# The R47 site of the NLP1-9 GAF domain and a nanobody against it

R47 is the most distinctive residue of this site: a positive charge on a target helix that also offers P44, H45, A48, E51 and E52. The loop just before it brings T39, C40 and I41, while E11, T96 and M97 come from other helices. A binder here meets greasy patches, a basic residue and several acids side by side.

The target is the NLP1-9 GAF domain-containing protein from Planctomycetota; GAF domains are a widespread family, many of them sensory. The binder is a nanobody, whose three variable loops are CDR1, CDR2 and CDR3. Every structure and every outcome on this page is computed; none has been measured. Numbering is sequential along each chain shown, not an antibody scheme.

Target sequence: MDSAKMLSTMEGICNQHGWHLGVFYLLEDDRLNCAGQETCIKNPHLRAYQEECKKYKFKKGVGVPGRVWQNQNYEWVNNVQNLDVSEYPRAAPAKTMGIKASLGVPYKQDGNFMGVMEFFNINKVECDSAMVQDIMKKCGG

Starting binder sequence: QVQLQESGGGLVQAGGSLRLSCAASGSLFSDYSMGWYRQAPGKQREFVAISHDGFTYYAGSVKGRFTISRDNAKNTVYLQMNSLEPEDTAVYYCNVFQSFKDYWGQGTQVTVSA

Modelled complex:
Amino acid sequence: MDSAKMLSTMEGICNQHGWHLGVFYLLEDDRLNCAGQETCIKNPHLRAYQEECKKYKFKKGVGVPGRVWQNQNYEWVNNVQNLDVSEYPRAAPAKTMGIKASLGVPYKQDGNFMGVMEFFNINKVECDSAMVQDIMKKCGG
Amino acid sequence: QVQLQESGGGLVQAGGSLRLSCAASGSLFSDYSMGWYRQAPGKQREFVAISHDGFTYYAGSVKGRFTISRDNAKNTVYLQMNSLEPEDTAVYYCNVFQSFKDYWGQGTQVTVSA
Repeated sequence: MDSAKMLSTMEGICNQHGWHLGVFYLLEDDRLNCAGQETCIKNPHLRAYQEECKKYKFKKGVGVPGRVWQNQNYEWVNNVQNLDVSEYPRAAPAKTMGIKASLGVPYKQDGNFMGVMEFFNINKVECDSAMVQDIMKKCGG
Repeated sequence: QVQLQESGGGLVQAGGSLRLSCAASGSLFSDYSMGWYRQAPGKQREFVAISHDGFTYYAGSVKGRFTISRDNAKNTVYLQMNSLEPEDTAVYYCNVFQSFKDYWGQGTQVTVSA
């Protein structure tokens, strides 16, 4: 995977659409793993949430990253604090850090699924289909 | 760019205390975080604490024993380390994060003897 291109894509999306944090979960064998250097942090205290994300490895179908992987389609959550731990394993740190809106998107390079980009906002954000279409396109979809 | 200068490391007996300091200089923007990471021999660098705009957060292994504080006028971050244990032995690195980039100090050695 071209990591520089992936990071540039994530930063561009955060800048253009106002996301406060972007993280990437790389597919490695049968798990999605957060590779710590592949993040976009627009709000510096969200570094703490990025550090918590490194502790989670998602199987297919588990959490937002696992469901995005399984379905090969985006998942938008207006407010993750409305989800329980079975739906959102990171529920406790998300509550602590004030994470509300979340968007997960499959990331592809040359038609190959590489992993899942996640974007976060500390405000509730209603799903905007035009924004999602733009982000999906930039992520290789 | 950003330059970071750590100080305050050393040798201390278990149960003792140390205070680390890190001064940042150079191209600092108005909105940046400061923090501490550490690396023990044979281990990966791990998060210790972060300070940003009044927000603080600690790794679970140091919570309650370590306190991060910051003097914004001096662009300086401090780490007060109390009740030190041999497992706290590591090189401690100061971190600044701004504009999507991490900046790192050269590290200061903390050694906790039994």

The model finds no reliable placement for the starting binder, so its contacts can't be assigned.

## CDR1 and the P44 edge

The first variant makes one change in the binder's CDR1, F29S. What F29 touches is unknown, for want of a trustworthy starting pose. The variant ranks better and becomes the current lead, so S29 is carried forward. S29 itself has no lasting contact with the target, and the contacts don't explain the gain.

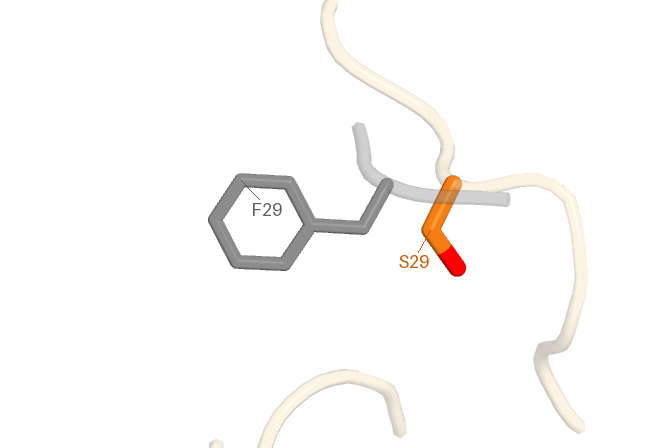
Close-up of F29S, with the old side chain in gray and the new one in orange; no target residue is close enough to be drawn. Each close-up shows one of several predicted models, with close polar atoms joined by dashes; the text follows the consensus of the predictions, so the two can differ.

The next variant combines D31L in CDR1, H52V in CDR2, and F97I and D102N in CDR3. In the current lead, D31 rests against the target's P44, H52 lies against P44 and H45 with a hydrogen bond to H45, F97 covers I41 and P44, and D102 forms a salt bridge with R47. The variant ranks far worse, and the lead stays. No dependable pose remains to show new contacts. One likely factor is D102N, which removes the negative charge facing R47, but the four changes can't be separated.

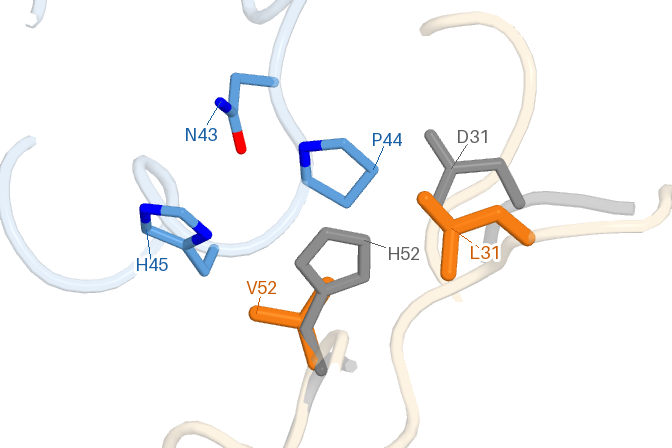
Close-up of H52V and D31L laid onto the earlier design's pose, with target residues N43, P44 and H45.

Y32R in CDR1 and F97K in CDR3 come together next. Y32 has no stable target contact, while F97 sits over I41 and P44. In silico, this variant underperforms the current lead, which is kept. Its placement is too uncertain to read contacts from. K97 would put a charge against largely nonpolar neighbors, a plausible cost, though Y32R may contribute.

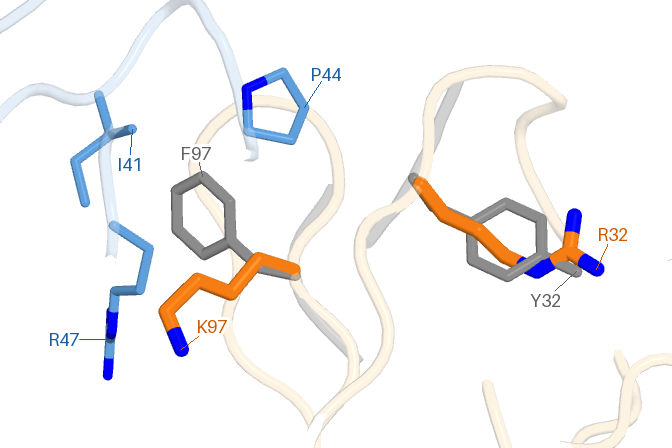
Close-up of F97K and Y32R laid onto the earlier design's pose, with target residues I41, P44 and R47.

## CDR3 against C40 and I41

This variant changes two CDR3 residues, F97L and F100N. F97 covers I41 and P44; F100 lies against I41 and K42. The modelled interface improves greatly, and both changes enter the current lead. L97 now touches I41 and R47. N100 sits against C40 and hydrogen-bonds to E11 and to the backbone of I41. A small polar amide can make such bonds where phenylalanine's side chain can't, which probably helps, but the gain belongs to the pair.

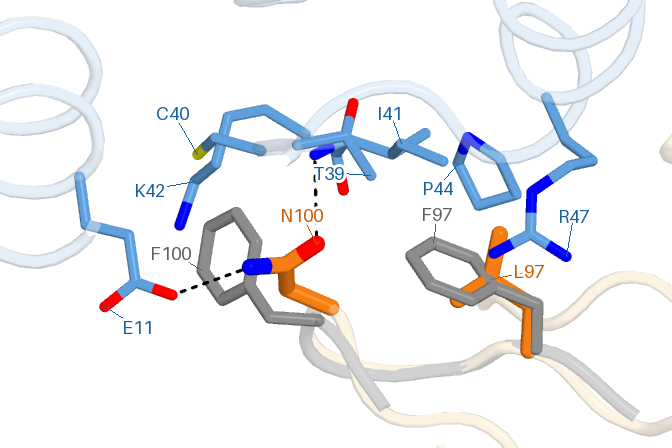
Close-up of F100N and F97L, with target residues E11, T39, C40, I41, K42, P44 and R47.

Four changes follow: D31N, H52W, L97E and N100H. The lead's D31 touches P44, H52 contacts P44 and H45 and hydrogen-bonds to H45, L97 lies on I41 and R47, and N100 holds the C40, E11 and I41 contacts just described. The model considers this variant much less likely to bind, and the lead is unchanged. It offers no pose worth interpreting. L97E replaces a nonpolar side chain beside I41 with a charged one, perhaps part of the problem; the other three changes could matter as much.

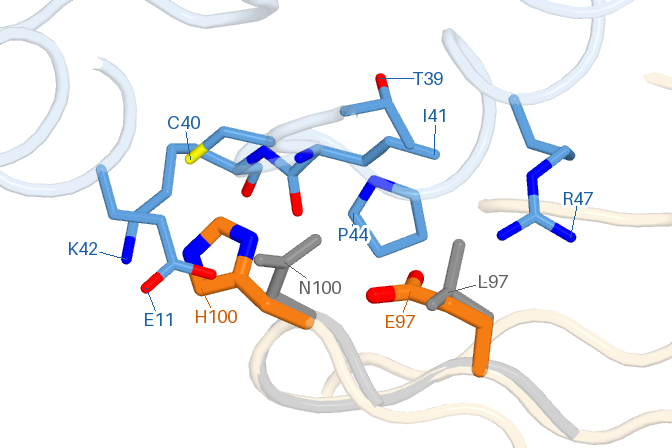
Close-up of N100H and L97E laid onto the earlier design's pose, with target residues E11, T39, C40, I41, K42, P44 and R47.

## CDR2 over P44 and H45

Here H52Y is tested alone. H52 rests on the target's P44 and H45 and hydrogen-bonds to H45. The variant ranks worse, so H52 stays in the lead. Y52 keeps the contact with both residues but not the hydrogen bond, and D31 no longer reaches P44. The missing bond may account for the drop.

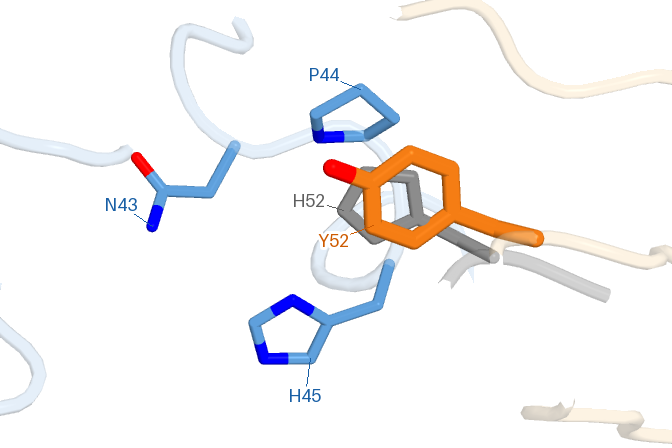
Close-up of H52Y, with target residues N43, P44 and H45.

S29F, which restores the starting residue in CDR1, is paired with K101R in CDR3. Neither S29 nor K101 has a steady target contact. The pair is predicted to be tolerated, ranking about level with the current lead, which keeps S29 and K101. F29 and R101 find no lasting contact either, consistent with the small effect.

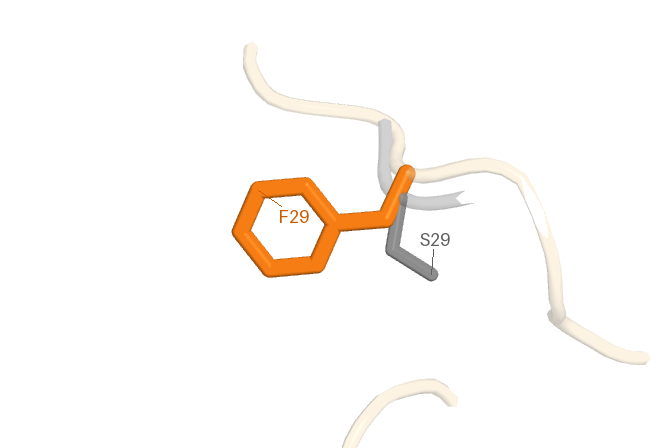
Close-up of S29F; no target residue is close enough to be drawn.

The next variant carries D31E, H52R, L97P and N100Y. These positions supply the lead's contacts with P44 (D31), P44 and H45 (H52), I41 and R47 (L97), and E11, C40 and I41 (N100). The set is predicted to be highly damaging, and the lead stands. The model no longer places the binder with any assurance. Tyrosine is much bulkier than asparagine, so N100Y may crowd a snug spot, but no single change can be blamed.

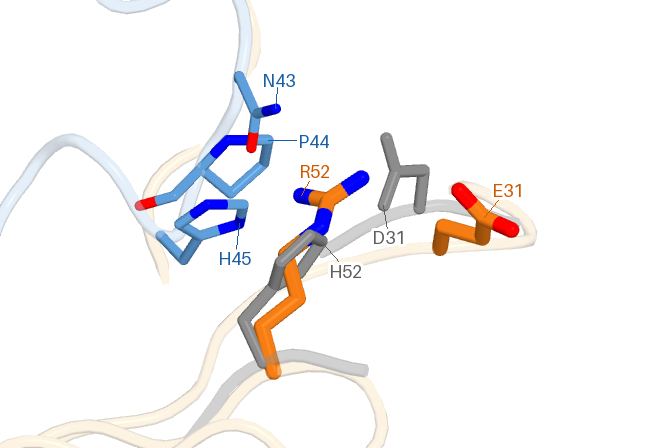
Close-up of H52R and D31E laid onto the earlier design's pose, with target residues N43, P44 and H45.

## The helix face: H45, A48, E52 and M97

D31M, F55Y, N100L and D102N are made together. D31 touches P44; F55, in CDR2, lies over H45, A48 and M97; N100 bonds to E11 and I41 and rests on C40; D102 pairs with R47. By the model, this variant is far less likely to bind than the current lead, which remains. Its pose is unresolved. Leucine can't replace asparagine's side-chain hydrogen bonds, and that could be one cause among several.

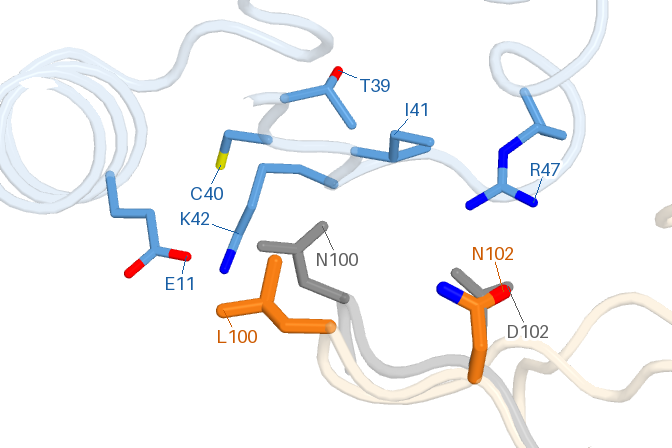
Close-up of N100L and D102N laid onto the earlier design's pose, with target residues E11, T39, C40, I41, K42 and R47.

Another variant joins three CDR2 changes, I50N, F55Y and Y57F, to N100S in CDR3. I50 contacts R47, and F55 covers H45, A48 and M97. Y57 touches A48, E52, T96 and M97 and hydrogen-bonds to E52, while N100 makes its contacts with E11, C40 and I41. The modelled interface deteriorates severely, leaving the lead as it was. No new contacts can be assigned. Y57F deletes the hydroxyl, and with it the side chain's means of bonding to E52; how much that weighs here is unclear.

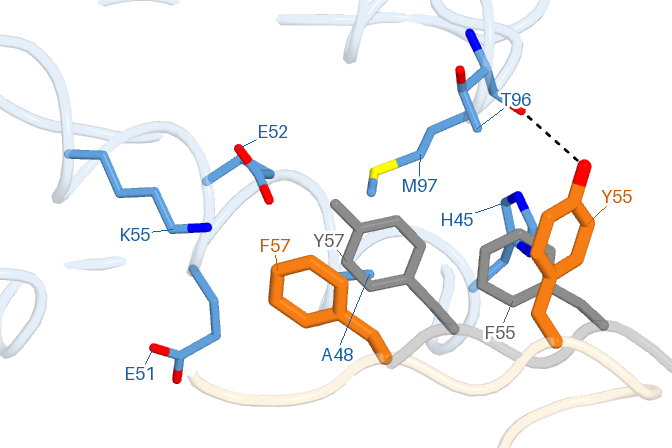
Close-up of Y57F and F55Y, with target residues H45, A48, E51, E52, K55, T96 and M97.

Next come S33Y in CDR1, I50L and Y57G in CDR2, and L97Y in CDR3. S33 rests on P44, I50 on R47, and L97 on I41 and R47, while Y57 spans A48, E52, T96 and M97 with its bond to E52. This variant falls far behind the current lead in silico, and nothing is carried forward. Again there is no reliable pose. Y57G strips away a whole aromatic side chain, a likely loss, though the others are not cleared.

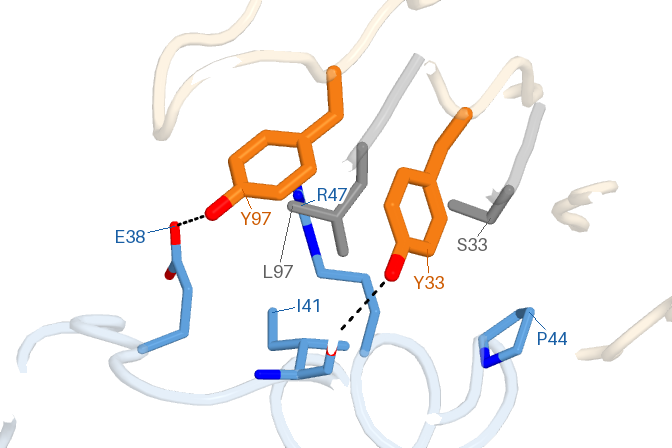
Close-up of L97Y and S33Y, with target residues E38, I41, P44 and R47.

## CDR3 and the R47 charge

K101R is now tried by itself; K101 has no steady target contact. The ranking hardly moves, and the lead keeps K101. R101 makes no stable contact either, and elsewhere Y57 stops touching T96. Both side chains are positively charged, so a small effect is unsurprising.

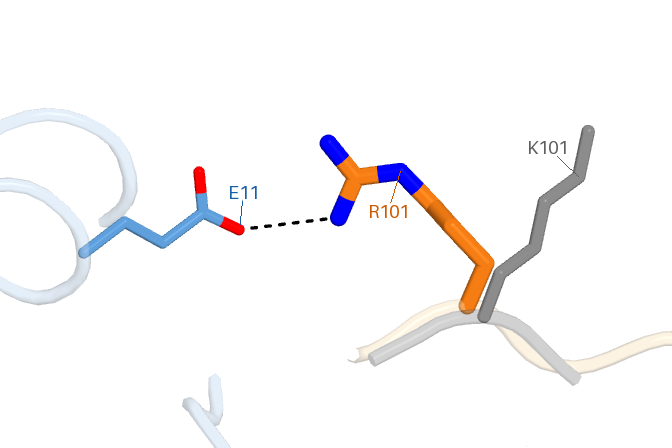
Close-up of K101R, with target residue E11.

D102L is also a lone change. D102 forms the binder's salt bridge with the target's R47. The variant ranks far worse, and D102 is retained. The model loses its confident placement altogether. Leucine has no charge to offer R47, the probable reason, and here no other change confuses the picture.

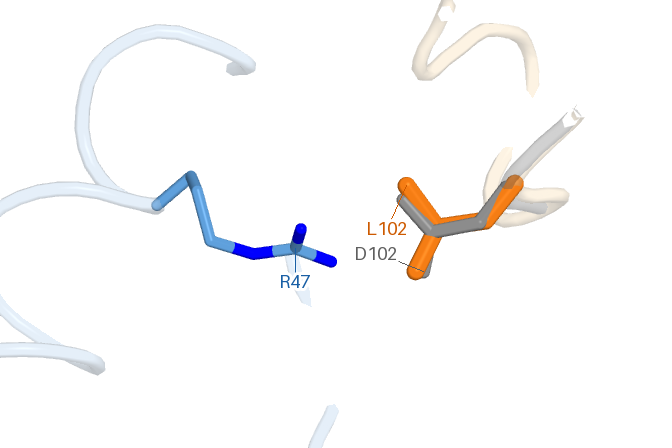
Close-up of D102L laid onto the earlier design's pose, with target residue R47.

S33M, in CDR1, replaces a small residue that touches P44. It is predicted to be tolerated, with no clear gain or loss, and S33 stays in the lead. M33 contacts R47 instead of P44, and I50 additionally reaches A48. This exchange of contacts may roughly balance out.

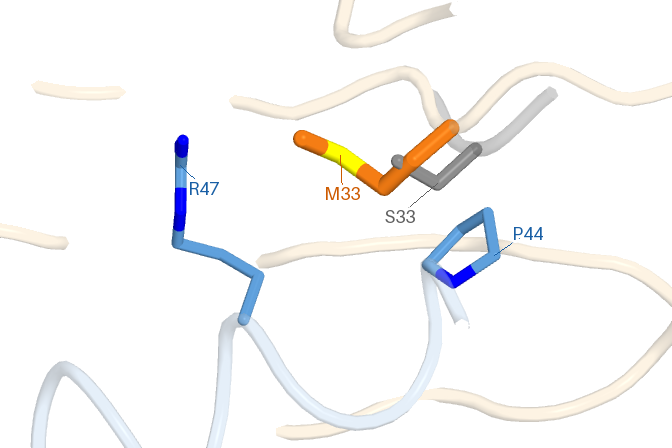
Close-up of S33M, with target residues P44 and R47.

## CDR2 and CDR3 around P44 and K42

H52S and N100I are combined. H52 contacts P44 and H45 with a hydrogen bond to H45; N100 rests on C40 and bonds to E11 and the I41 backbone. The variant is predicted to be strongly damaging, and the lead holds. The pose shifts: S52 keeps only P44, and I100 merely grazes K42. F55 gains P44 and L97 gains K42, but L97 loses I41, D31 loses P44 and Y57 loses T96. Isoleucine can't form N100's side-chain hydrogen bonds, a likely contributor alongside H52S.

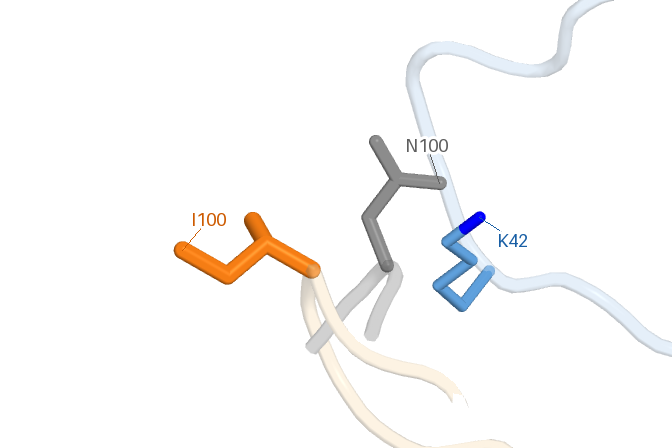
Close-up of N100I, with the old binder laid onto the new pose and target residue K42.

The next variant makes four changes: S33A in CDR1, and H52Y, D53E and T56R in CDR2. S33 touches P44, and H52 contacts P44 and H45 and bonds to H45; D53 and T56 have no steady target contact. This variant outperforms the current lead in silico, and all four changes are carried forward. A33 has only a slight contact with P44. Y52 keeps P44 and H45 without the hydrogen bond, D31 lets go of P44, and E53 and R56 touch nothing steadily. These contacts don't explain the gain, especially as H52Y alone ranks worse.

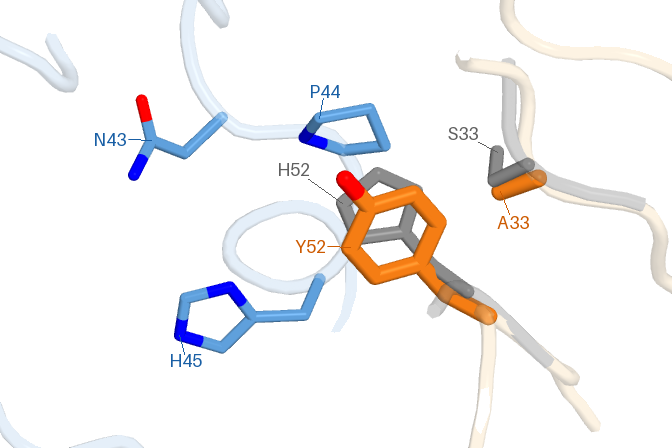
Close-up of H52Y and S33A, with target residues N43, P44 and H45.

## The overall best design

That last variant is the overall best, and it ranks far better than the starting design. Its predicted interface is only moderately confident.

Final binder sequence: QVQLQESGGGLVQAGGSLRLSCAASGSLSSDYAMGWYRQAPGKQREFVAISYEGFRYYAGSVKGRFTISRDNAKNTVYLQMNSLEPEDTAVYYCNVLQSNKDYWGQGTQVTVSA

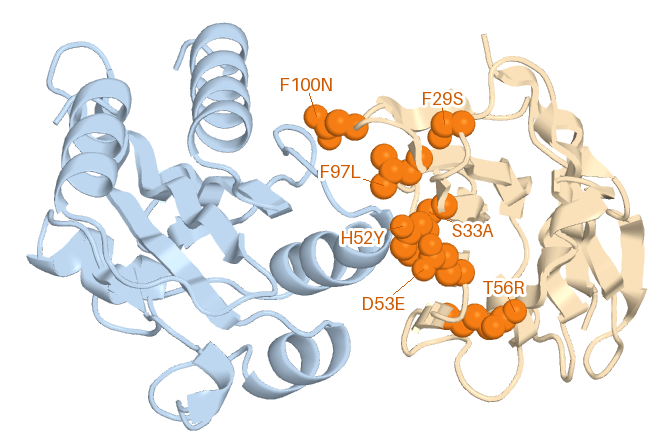
The whole final complex, with the target in pale blue, the binder in pale orange and the side chains that differ from the start as orange spheres.

## What this target wants from a binder

The predictions favor, above all, a negative charge at binder position 102 to pair with the target's R47. D102L alone is enough to undo the modelled interface, and both sets containing D102N fail too.

At position 100 they favor asparagine, which in the final model rests on C40 and I41 and hydrogen-bonds to the I41 backbone. Histidine, tyrosine, leucine, serine and isoleucine all appear in failing sets, never alone. Position 97 seems to want a nonpolar side chain against I41, P44 and R47. Leucine serves in the best design; charged residues look unwise, and isoleucine, proline and tyrosine also sit in failing combinations.

In CDR2, F55 covers H45, A48 and M97, Y57 touches A48, E52 and M97 and bonds to E52, and I50 rests on R47. Changes at all three occur only in failing groups, so keeping them is prudent rather than proven. Position 52 needs contact with P44 and H45: histidine works, and tyrosine works in the final combination. The framework's Y37 and F47 add contacts to E51, but neither is varied.

Positions 29, 33 and 101 look more forgiving and are better places to explore. The main thing to avoid is trading away the R47 charge pair, or altering several contact residues at once, which leaves the cause of a failure unknown.